Design review of a nanobody against a Prevotella leucine-rich repeat protein

Target sequence: METIDNGAFACSRIEQINIPSHIKTIGLSAFRNTGLKSLVIEKSDDDSEKCMICRQAFKHCMQLKKVYLSKNVCLNDDTVFSDCPVLKTIEFDNPEVACK

Starting nanobody (VHH) sequence: QVKLEESGGGLVQAGGSLRLSCAASGSTFGIEDIGWFRQAPGKEREFVADITLSTGSTYYADSVKGRFTIYRDNYKNTVYLQMNSLKPEDTAVYYCNAVDLSDIKEYWGQGTQVTVSS

Predicted complex (target, then binder):
Amino acid sequence: METIDNGAFACSRIEQINIPSHIKTIGLSAFRNTGLKSLVIEKSDDDSEKCMICRQAFKHCMQLKKVYLSKNVCLNDDTVFSDCPVLKTIEFDNPEVACK
Amino acid sequence: QVKLEESGGGLVQAGGSLRLSCAASGSTFGIEDIGWFRQAPGKEREFVADITLSTGSTYYADSVKGRFTIYRDNYKNTVYLQMNSLKPEDTAVYYCNAVDLSDIKEYWGQGTQVTVSS
């Protein structure tokens, strides 16, 4: 499976997730309003593996403090982490953050 | 099915104000967010602002903070974008966007042109 569908975990009580490096898409609002405290998108040795994080995917994650993204992750726009009031850091293996 | 209708665009001098409206109709009970994106010629569509209907929470792009205000009519599925202190760089087609969590879809309006002259 290469896609986490739109809304797949929305409003769930999930507190942690490590997203495998083969996931190519995290859909619209996929983890919106979850109990996530941290997010890890696993590093891939294959530079051709890219992950697009779609609009609002982590909106309203009220407990989300730390996000670890690999260099191959693309954020669709500013709404991906909107309303994450305790988010203090987004850490990367490489400084590339956004795709256009 | 949700339908979004924008209004309120037009031509205004720099420093002026406009108010955009987005009216949602159809099967609207699942709509959680209504907001605005804009696209200038030759640029990618960019986020402007949105409001979460259940909480009233708002979020703004940095380029519009302090100048634009998004708010909802309590009795209608209508969201307004008050745009103050307009600059030529605000010139774009403004699109209303709605996110419906019951069917996990987003909906777009047809767009309304905003032109800010120097």
């Amino acid at each position: 499976m290469e896609t986490i569908d739109n809304g797949a975990f929305a409003c769930s009580r999930i507190e942690q997730i490590n997203i495998p490096s083969h996931i190519k898409t995290i859909g619209l609002s996929a983890f919106r309003n979850t109990g996530l405290k941290s997010l890890v998108i696993e590093k891939s040795d294959d530079d051709s593996e890219k992950c697009m994080i779609c609009r609002q995917a982590f909106k309203h994650c009220m407990q989300l403090k730390k996000v670890y993204l690999s260099k191959n992750v693309c954020l669709n726009d500013d709404t991906v982490f909107s309303d994450c009031p305790v988010l203090k850091t987004i850490e990367f293996d490489n400084p590339e953050v956004a795709c256009k | 099915q949700v339908k979004l209708e924008e209004s309120g665009g037009g031509l205004v001098q720099a420093g002026g104000s406009l108010r955009l409206s987005c009216a949602a109709s159809g099967s609207t009970f699942g709509i959680e967010d209504i907001g605005w994106f804009r696209q200038a010629p030759g640029k990618e569509r960019e986020f402007v602002a949105d409001i979460t209907l259940s909480t009233g929470s708002t979020y703004y792009a940095d380029s519009v903070k302090g100048r634009f205000t998004i708010y909802r009519d309590n009795y209608k599925n209508t969201v307004y974008l008050q745009m103050n202190s307009l600059k030529p760089e605000d010139t774009a087609v403004y699109y209303c966007n709605a996110v419906d969590l019951s069917d996990i879809k987003e909906y777009w309006g047809q767009g309304t042109q905003v032109t800010v002259s120097s």

The site lay in the loops of the target, a Prevotella leucine-rich repeat protein or possibly one domain of it. It comprised basic residues (R32, R55, K59), acidic ones (D77, D78, D83), neutral polar ones (N6, S29, Q56, T79, S82), and G7 and L28. Both chains are numbered sequentially, without an antibody numbering scheme.

All structures and binding outcomes were computational predictions, and none was measured in an experiment. A script chose the mutations, applying them to the best design so far, called the parent sequence. The first parent was the starting nanobody, which the model could not place on the target with confidence.

Design 1. D33I replaced an acid in CDR1 with a branched hydrophobe, and Y59N replaced a CDR2 aromatic with a small amide. Neither original residue had a known partner. By the model's reckoning, the variant was a weaker binder than the parent sequence. Its position was also uncertain, so no contacts explained the loss.

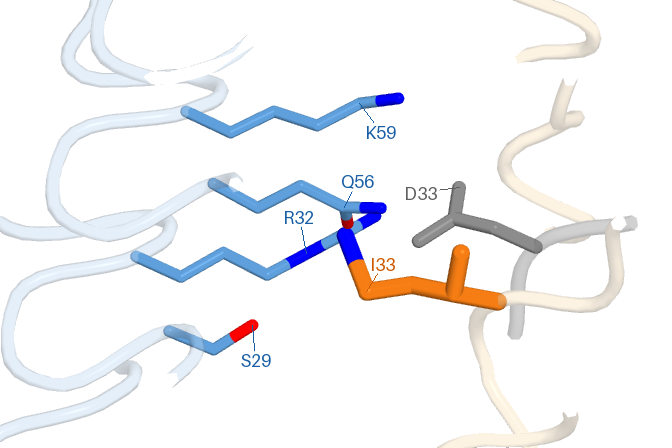
Binder mutation D33I near target S29, R32, Q56 and K59, with the old side chain in gray, the new one in orange and target residues in blue. These views use one predicted model apiece and draw its polar contacts as dashes; a bond that most other predictions lack is treated as absent in the text.

Design 2. D33E lengthened the CDR1 acid by one carbon, and V99Y put a large aromatic into CDR3, both at positions without established contacts. The variant was expected to show weaker binding than the parent sequence. No dependable pose emerged. Keeping the negative charge at 33 was not enough for this pair, though either mutation could have been responsible.

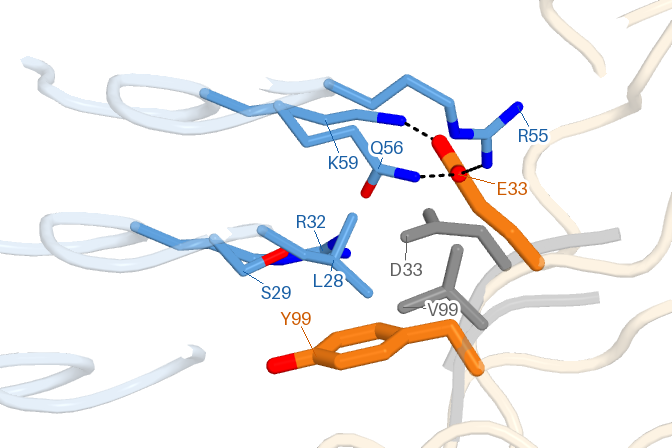
Binder mutations D33E and V99Y with target L28, S29, R32, R55, Q56 and K59.

Design 3. D33S and V99F changed the same two positions, this time to a small hydroxyl side chain and a nonpolar ring. Checked in silico, the pair looked like a downgrade. The binder remained poorly placed. Both aromatics tried at 99 had now fared worse than valine, but each had come with a change at 33.

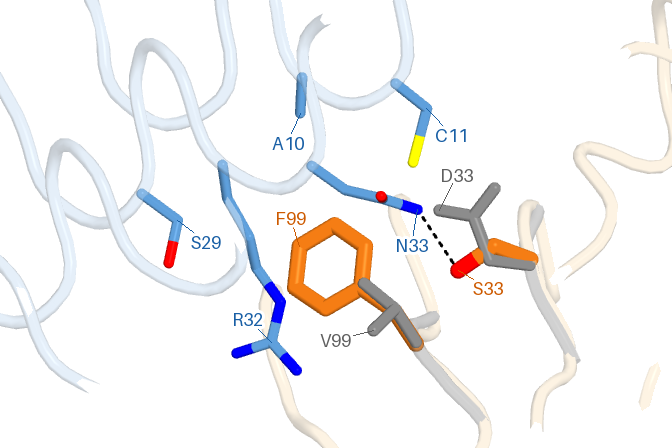
Binder mutations V99F and D33S near target A10, C11, S29, R32 and N33, with the old binder laid onto the new pose.

Design 4. T52D added an acid to CDR2, while E106Y exchanged one in CDR3 for an aromatic. What the original residues touched was unknown. The model suggested that the variant probably bound the target less well. Net charge was unchanged, and the predicted structure was too uncertain to supply a reason.

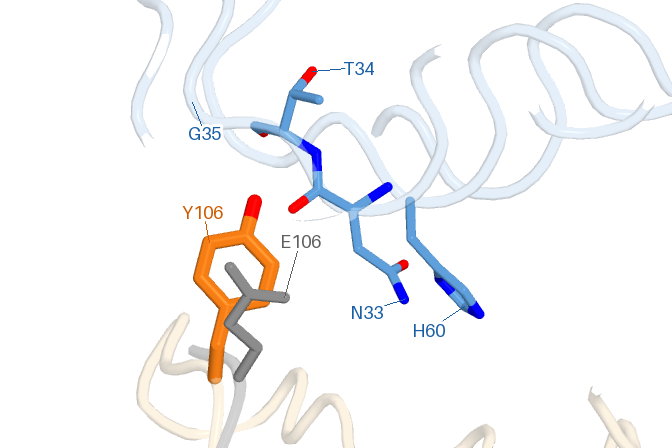
Binder mutation E106Y near target N33, T34, G35 and H60, with the old binder laid onto the new pose.

Design 5. S57K put a long, positive side chain into CDR2, and V99L slightly enlarged a CDR3 hydrophobe. Neither position had assignable contacts. In predicted binding, the variant underperformed the parent sequence. It too failed to settle on the target, leaving the cause open.

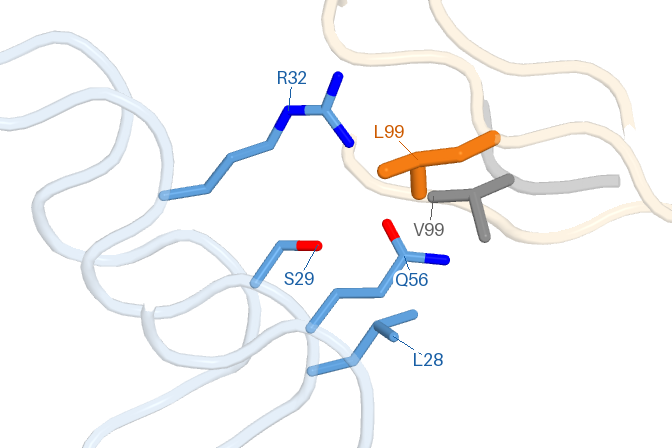
Binder mutation V99L with target L28, S29, R32 and Q56.

Design 6. Y59K traded the CDR2 tyrosine for a base, and E106L traded the CDR3 acid for a hydrophobe, again with no known contacts at stake. Under these mutations, the modelled interface became weaker. Together they made the binder more positive, but without a trustworthy pose the loss could not be tied to charge.

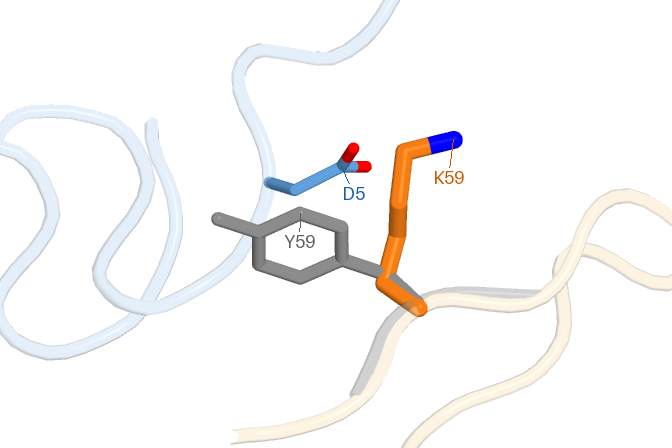
Binder mutation Y59K near target D5, with the old binder laid onto the new pose.

Design 7. D33R reversed a charge in CDR1, and S57E added an acid to CDR2. The partners of both old residues were undefined. The model reckoned this variant a weaker binder than the parent sequence. Its placement stayed unresolved, and the two charge changes could not be judged separately.

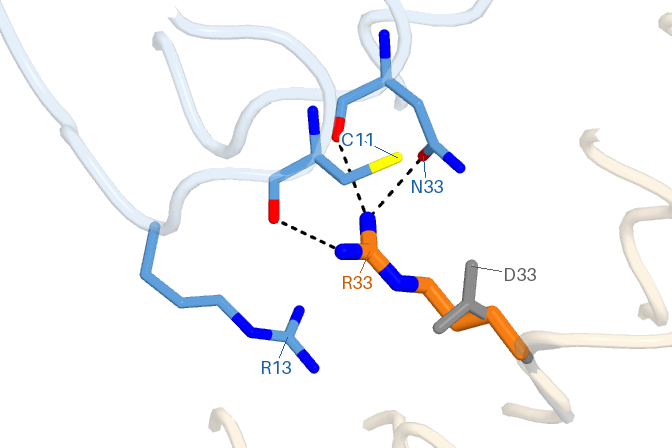
Binder mutation D33R near target C11, R13 and N33, with the old binder laid onto the new pose.

Design 8. E106Q alone removed a CDR3 charge while keeping nearly the same shape, at a position with no identified partner. Binding was predicted to be weaker than that of the parent sequence. No reliable contacts appeared, but so conservative a single change suggested that the carboxylate itself was useful.

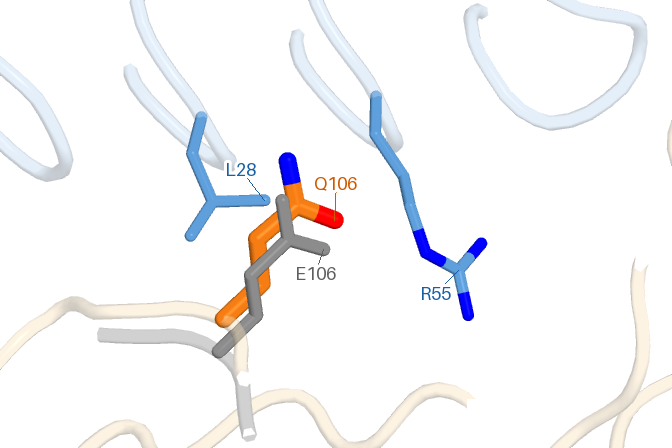
Binder mutation E106Q with target L28 and R55.

Design 9. D50V and T52H gave CDR2 a hydrophobe in place of an acid and an imidazole ring in place of a small hydroxyl side chain. Neither old residue had a defined contact. In silico, this looked like a step down in binding. The pose was again too doubtful to explain it, and the starting sequence remained the parent.

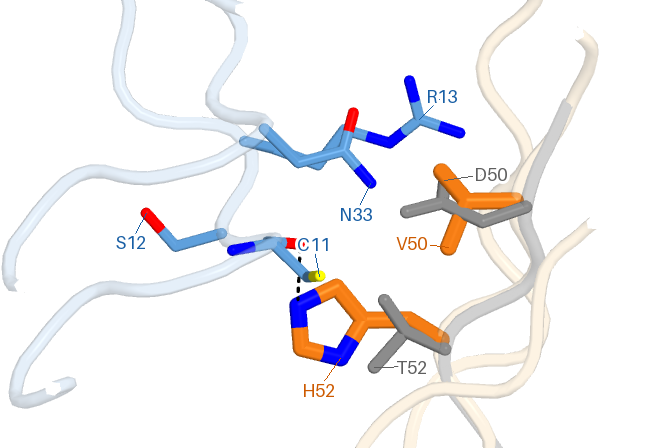
Binder mutations T52H and D50V near target C11, S12, R13 and N33, with the old binder laid onto the new pose.

Design 10. L101M replaced a branched CDR3 hydrophobe, whose contacts were unknown, with a longer, more flexible one. According to the model, the variant probably bound the target better. The binder now took up a defined position, with M101 resting against target S29 and R32. Methionine may have followed the serine and the arginine's aliphatic stem more closely than leucine could. L101M was carried forward into the parent sequence.

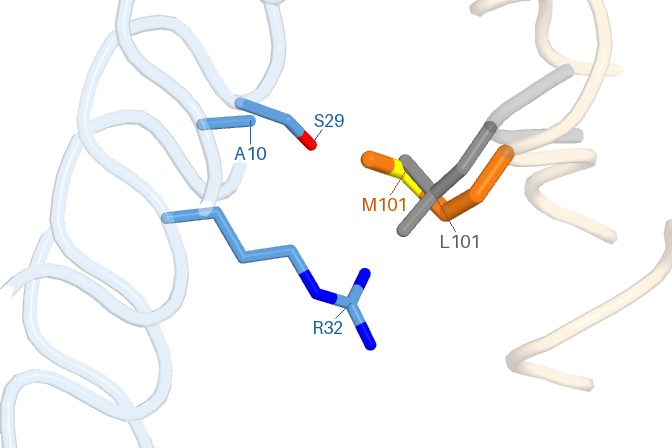
Binder mutation L101M with target A10, S29 and R32.

Design 11. D33N neutralized the CDR1 acid, and Y59F removed a hydroxyl in CDR2. In the parent sequence, D33 formed salt bridges with target R32 and K59, and Y59 lay against target S82. The variant's predicted binding fell far short of the parent's. The defined pose was lost. Asparagine cannot form either salt bridge, making D33N the likelier cause, although Y59F was not tested separately.

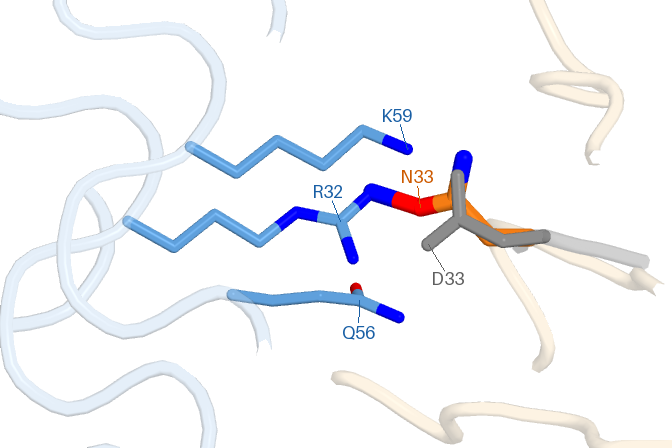
Binder mutation D33N with target R32, Q56 and K59.

Design 12. T52L alone replaced the CDR2 threonine, which hydrogen-bonded to target H60, with a larger nonpolar residue. Under T52L, the computed interface became much weaker. The model could no longer place the binder reliably. Leucine lacks the hydroxyl and needs more room, and either could have mattered against this polar part of the target.

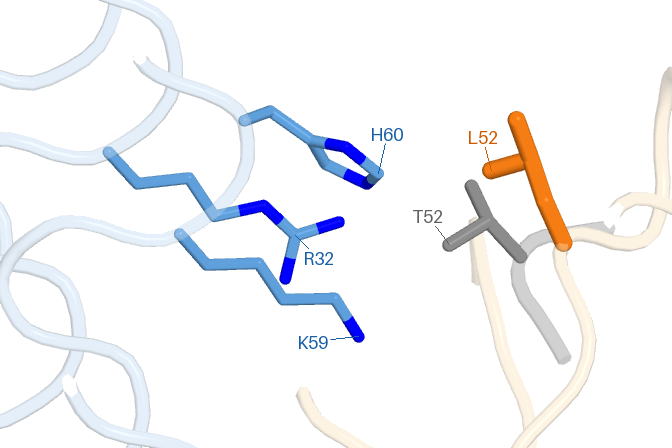
Binder mutation T52L with target R32, K59 and H60.

Design 13. Y59T shortened the CDR2 residue that lay against target S82, and N97S shortened a residue at the base of CDR3 that had no consistent target contact. By the model's reckoning, the variant was a stronger binder than the parent sequence. T59 kept the contact with S82, so that contact did not require a ring. S97 gained a hydrogen bond to target R55, and binder V99 now pressed against the same arginine. Better engagement of R55 was a plausible reason, though the mutations were not separated. Both joined L101M in the parent sequence.

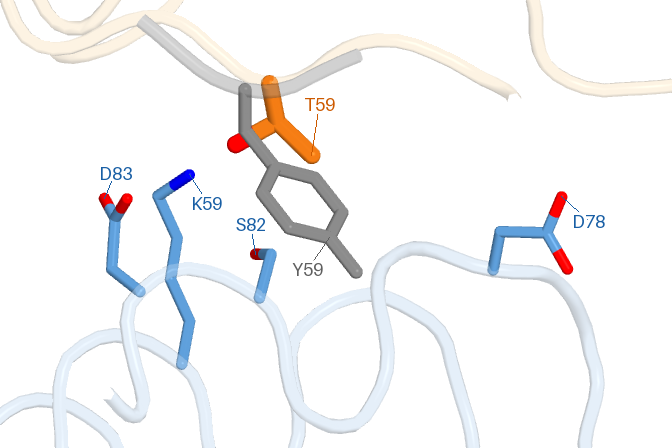
Binder mutation Y59T with target K59, D78, S82 and D83.

Design 14. T52Q lengthened a CDR2 residue that now only grazed target R32, K59 and D83. I104H put a polar ring in place of the CDR3 isoleucine that sat against target N6. The variant was expected to bind far more weakly than the parent sequence. Its placement became uncertain. Like leucine, glutamine may have been too large at 52, or histidine may have fitted poorly where isoleucine had been.

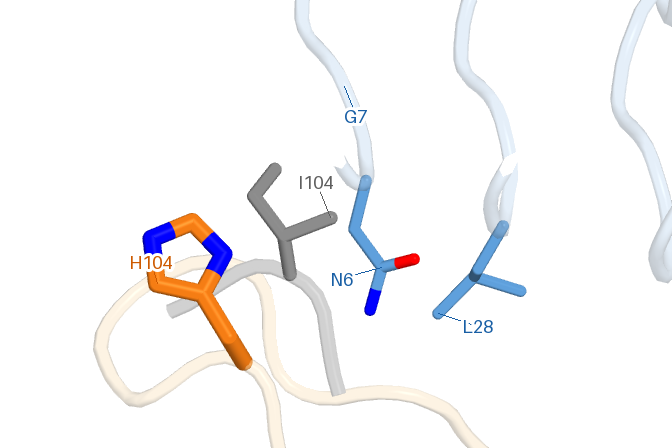
Binder mutation I104H near target N6, G7 and L28, with the variant laid onto the earlier design's pose.

Design 15. E32K reversed the charge of a CDR1 residue in light contact with target R32, and I104V trimmed one carbon from the residue against target N6. Checked in silico, the pair looked like a large downgrade. K32 still brushed R32 and V104 still met N6, but binder V99 lost its contact with target R55. Repulsion between the lysine and R32 was one possible cause, and looser CDR3 packing with the smaller valine was another.

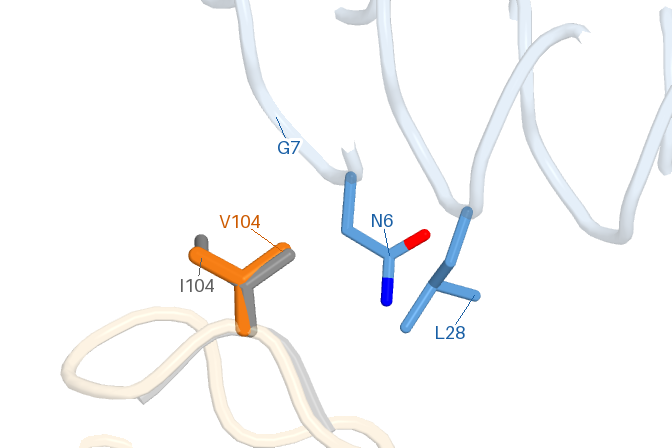
Binder mutation I104V with target N6, G7 and L28.

Design 16. E32D shortened the acid that brushed target R32, and S57Y put an aromatic in place of the CDR2 serine that hydrogen-bonded to target D83. The model indicated that the variant probably bound better. D32 formed a salt bridge with R32, while Y57 lay against D83 and hydrogen-bonded to its backbone. Binder T52 also gained packing with target K59, as did binder I104 with target L28. The shorter acid may have presented its charge better, and the ring offered more surface than serine, but their shares were unknown. Both mutations entered the parent sequence.

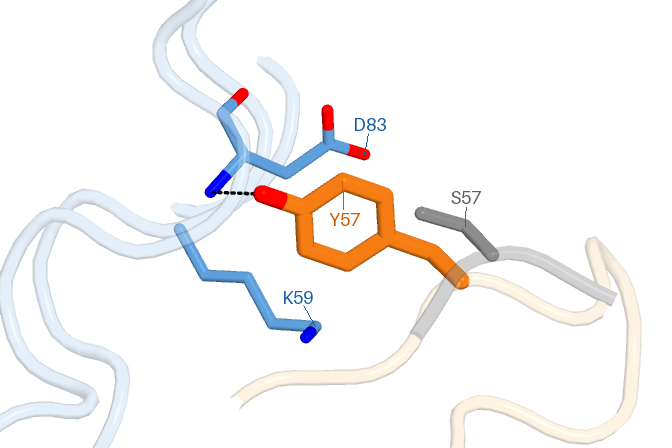
Binder mutation S57Y with target K59 and D83.

Design 17. S97F alone replaced the serine that hydrogen-bonded to target R55 with a bulky, nonpolar ring. In predicted binding, the variant underperformed the parent sequence by a wide margin. F97 made no lasting target contact, and binder V99 came away from target L28 and R55. A new salt bridge from binder D50 to target K59 and a contact between binder E106 and target L28 did not compensate. Besides removing the hydrogen bond, the ring probably disturbed how CDR3 sat around R55.

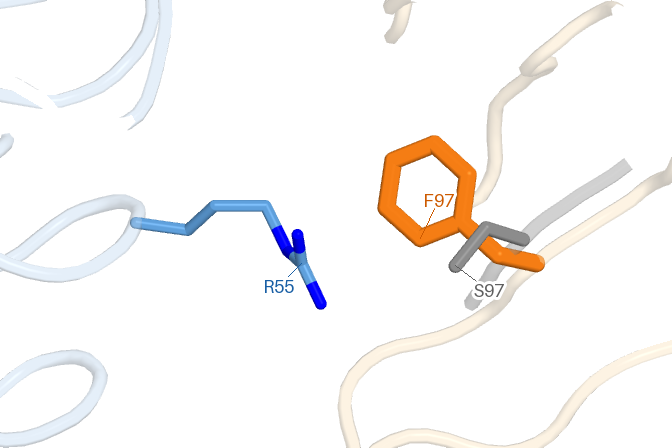
Binder mutation S97F with target R55.

Design 18. T52D put an acid in place of the threonine that touched and hydrogen-bonded to target K59. Y57N removed the ring that lay against target D83 and bonded to its backbone. Under these mutations, the modelled interface became weaker. D52 gained a salt bridge with K59 and a hydrogen bond to target H60, but sat close to the like-charged D83. N57 hydrogen-bonded to D83 without the ring's packing. Elsewhere, binder D33 bonded to target Q56 and binder E106 touched target L28, while binder T59 left target S82. Repulsion and lost packing may have outweighed the new contacts, and the parent sequence was kept.

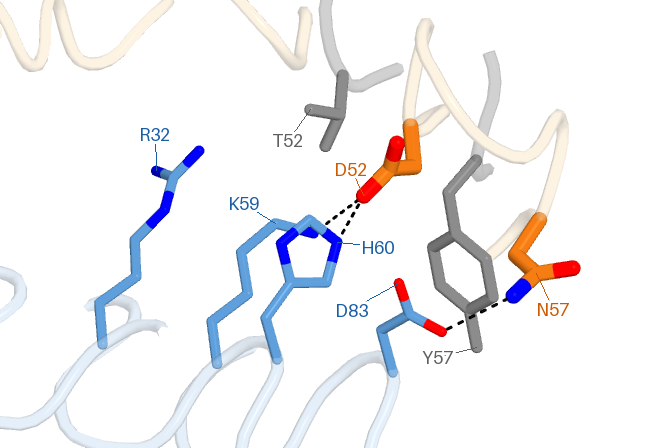
Binder mutations T52D and Y57N with target R32, K59, H60 and D83.

The best sequence overall was design 16, carrying E32D, S57Y, Y59T, N97S and L101M. Its predicted binding was far better than that of the starting nanobody, though the model was only moderately confident of the interface.

Final sequence: QVKLEESGGGLVQAGGSLRLSCAASGSTFGIDDIGWFRQAPGKEREFVADITLSTGYTTYADSVKGRFTIYRDNYKNTVYLQMNSLKPEDTAVYYCSAVDMSDIKEYWGQGTQVTVSS

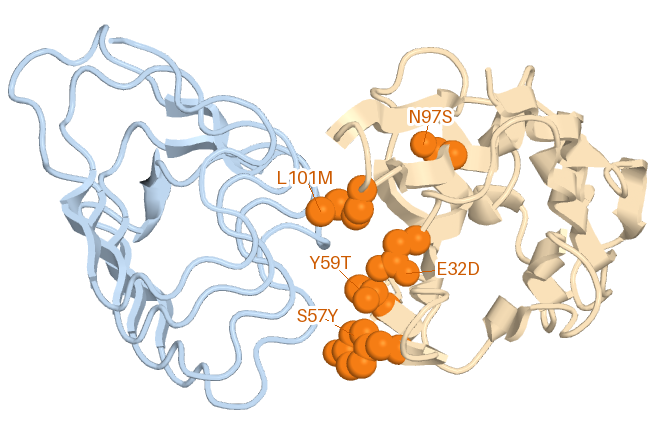
The final complex, with the target in pale blue, the binder in pale orange and the side chains that differ from the start as orange spheres.

The predictions favored acids facing the target's basic residues. Binder D32 paired with target R32, binder D33 with target R32 and K59, and binder E106 with target R55. Of these positions, only 106 was mutated alone, and before a pose was defined, but every design that removed one of the three charges fared worse.

In CDR3, the predictions favored a small hydrogen-bonding residue at 97 for target R55, followed by aliphatic side chains: V99 against target L28 and R55, M101 against target S29 and R32, and I104 against target N6, G7 and L28. In CDR2, they favored threonine at 52 beside target K59, tyrosine at 57 against target D83, and threonine at 59 against target S82, with the last two supported only by paired mutations. The framework also contributed, through F37 against target R55 and D77, and F47 against target D77, D78 and T79, although neither was varied.

The predictions argued most directly against a bulky ring at binder position 97, a larger hydrophobe at 52 and loss of the charge at 106. More tentatively, they argued against a base at 32, replacing D33 or I104, and an acid at 52, where a salt bridge to target K59 also brought a negative charge close to target D83.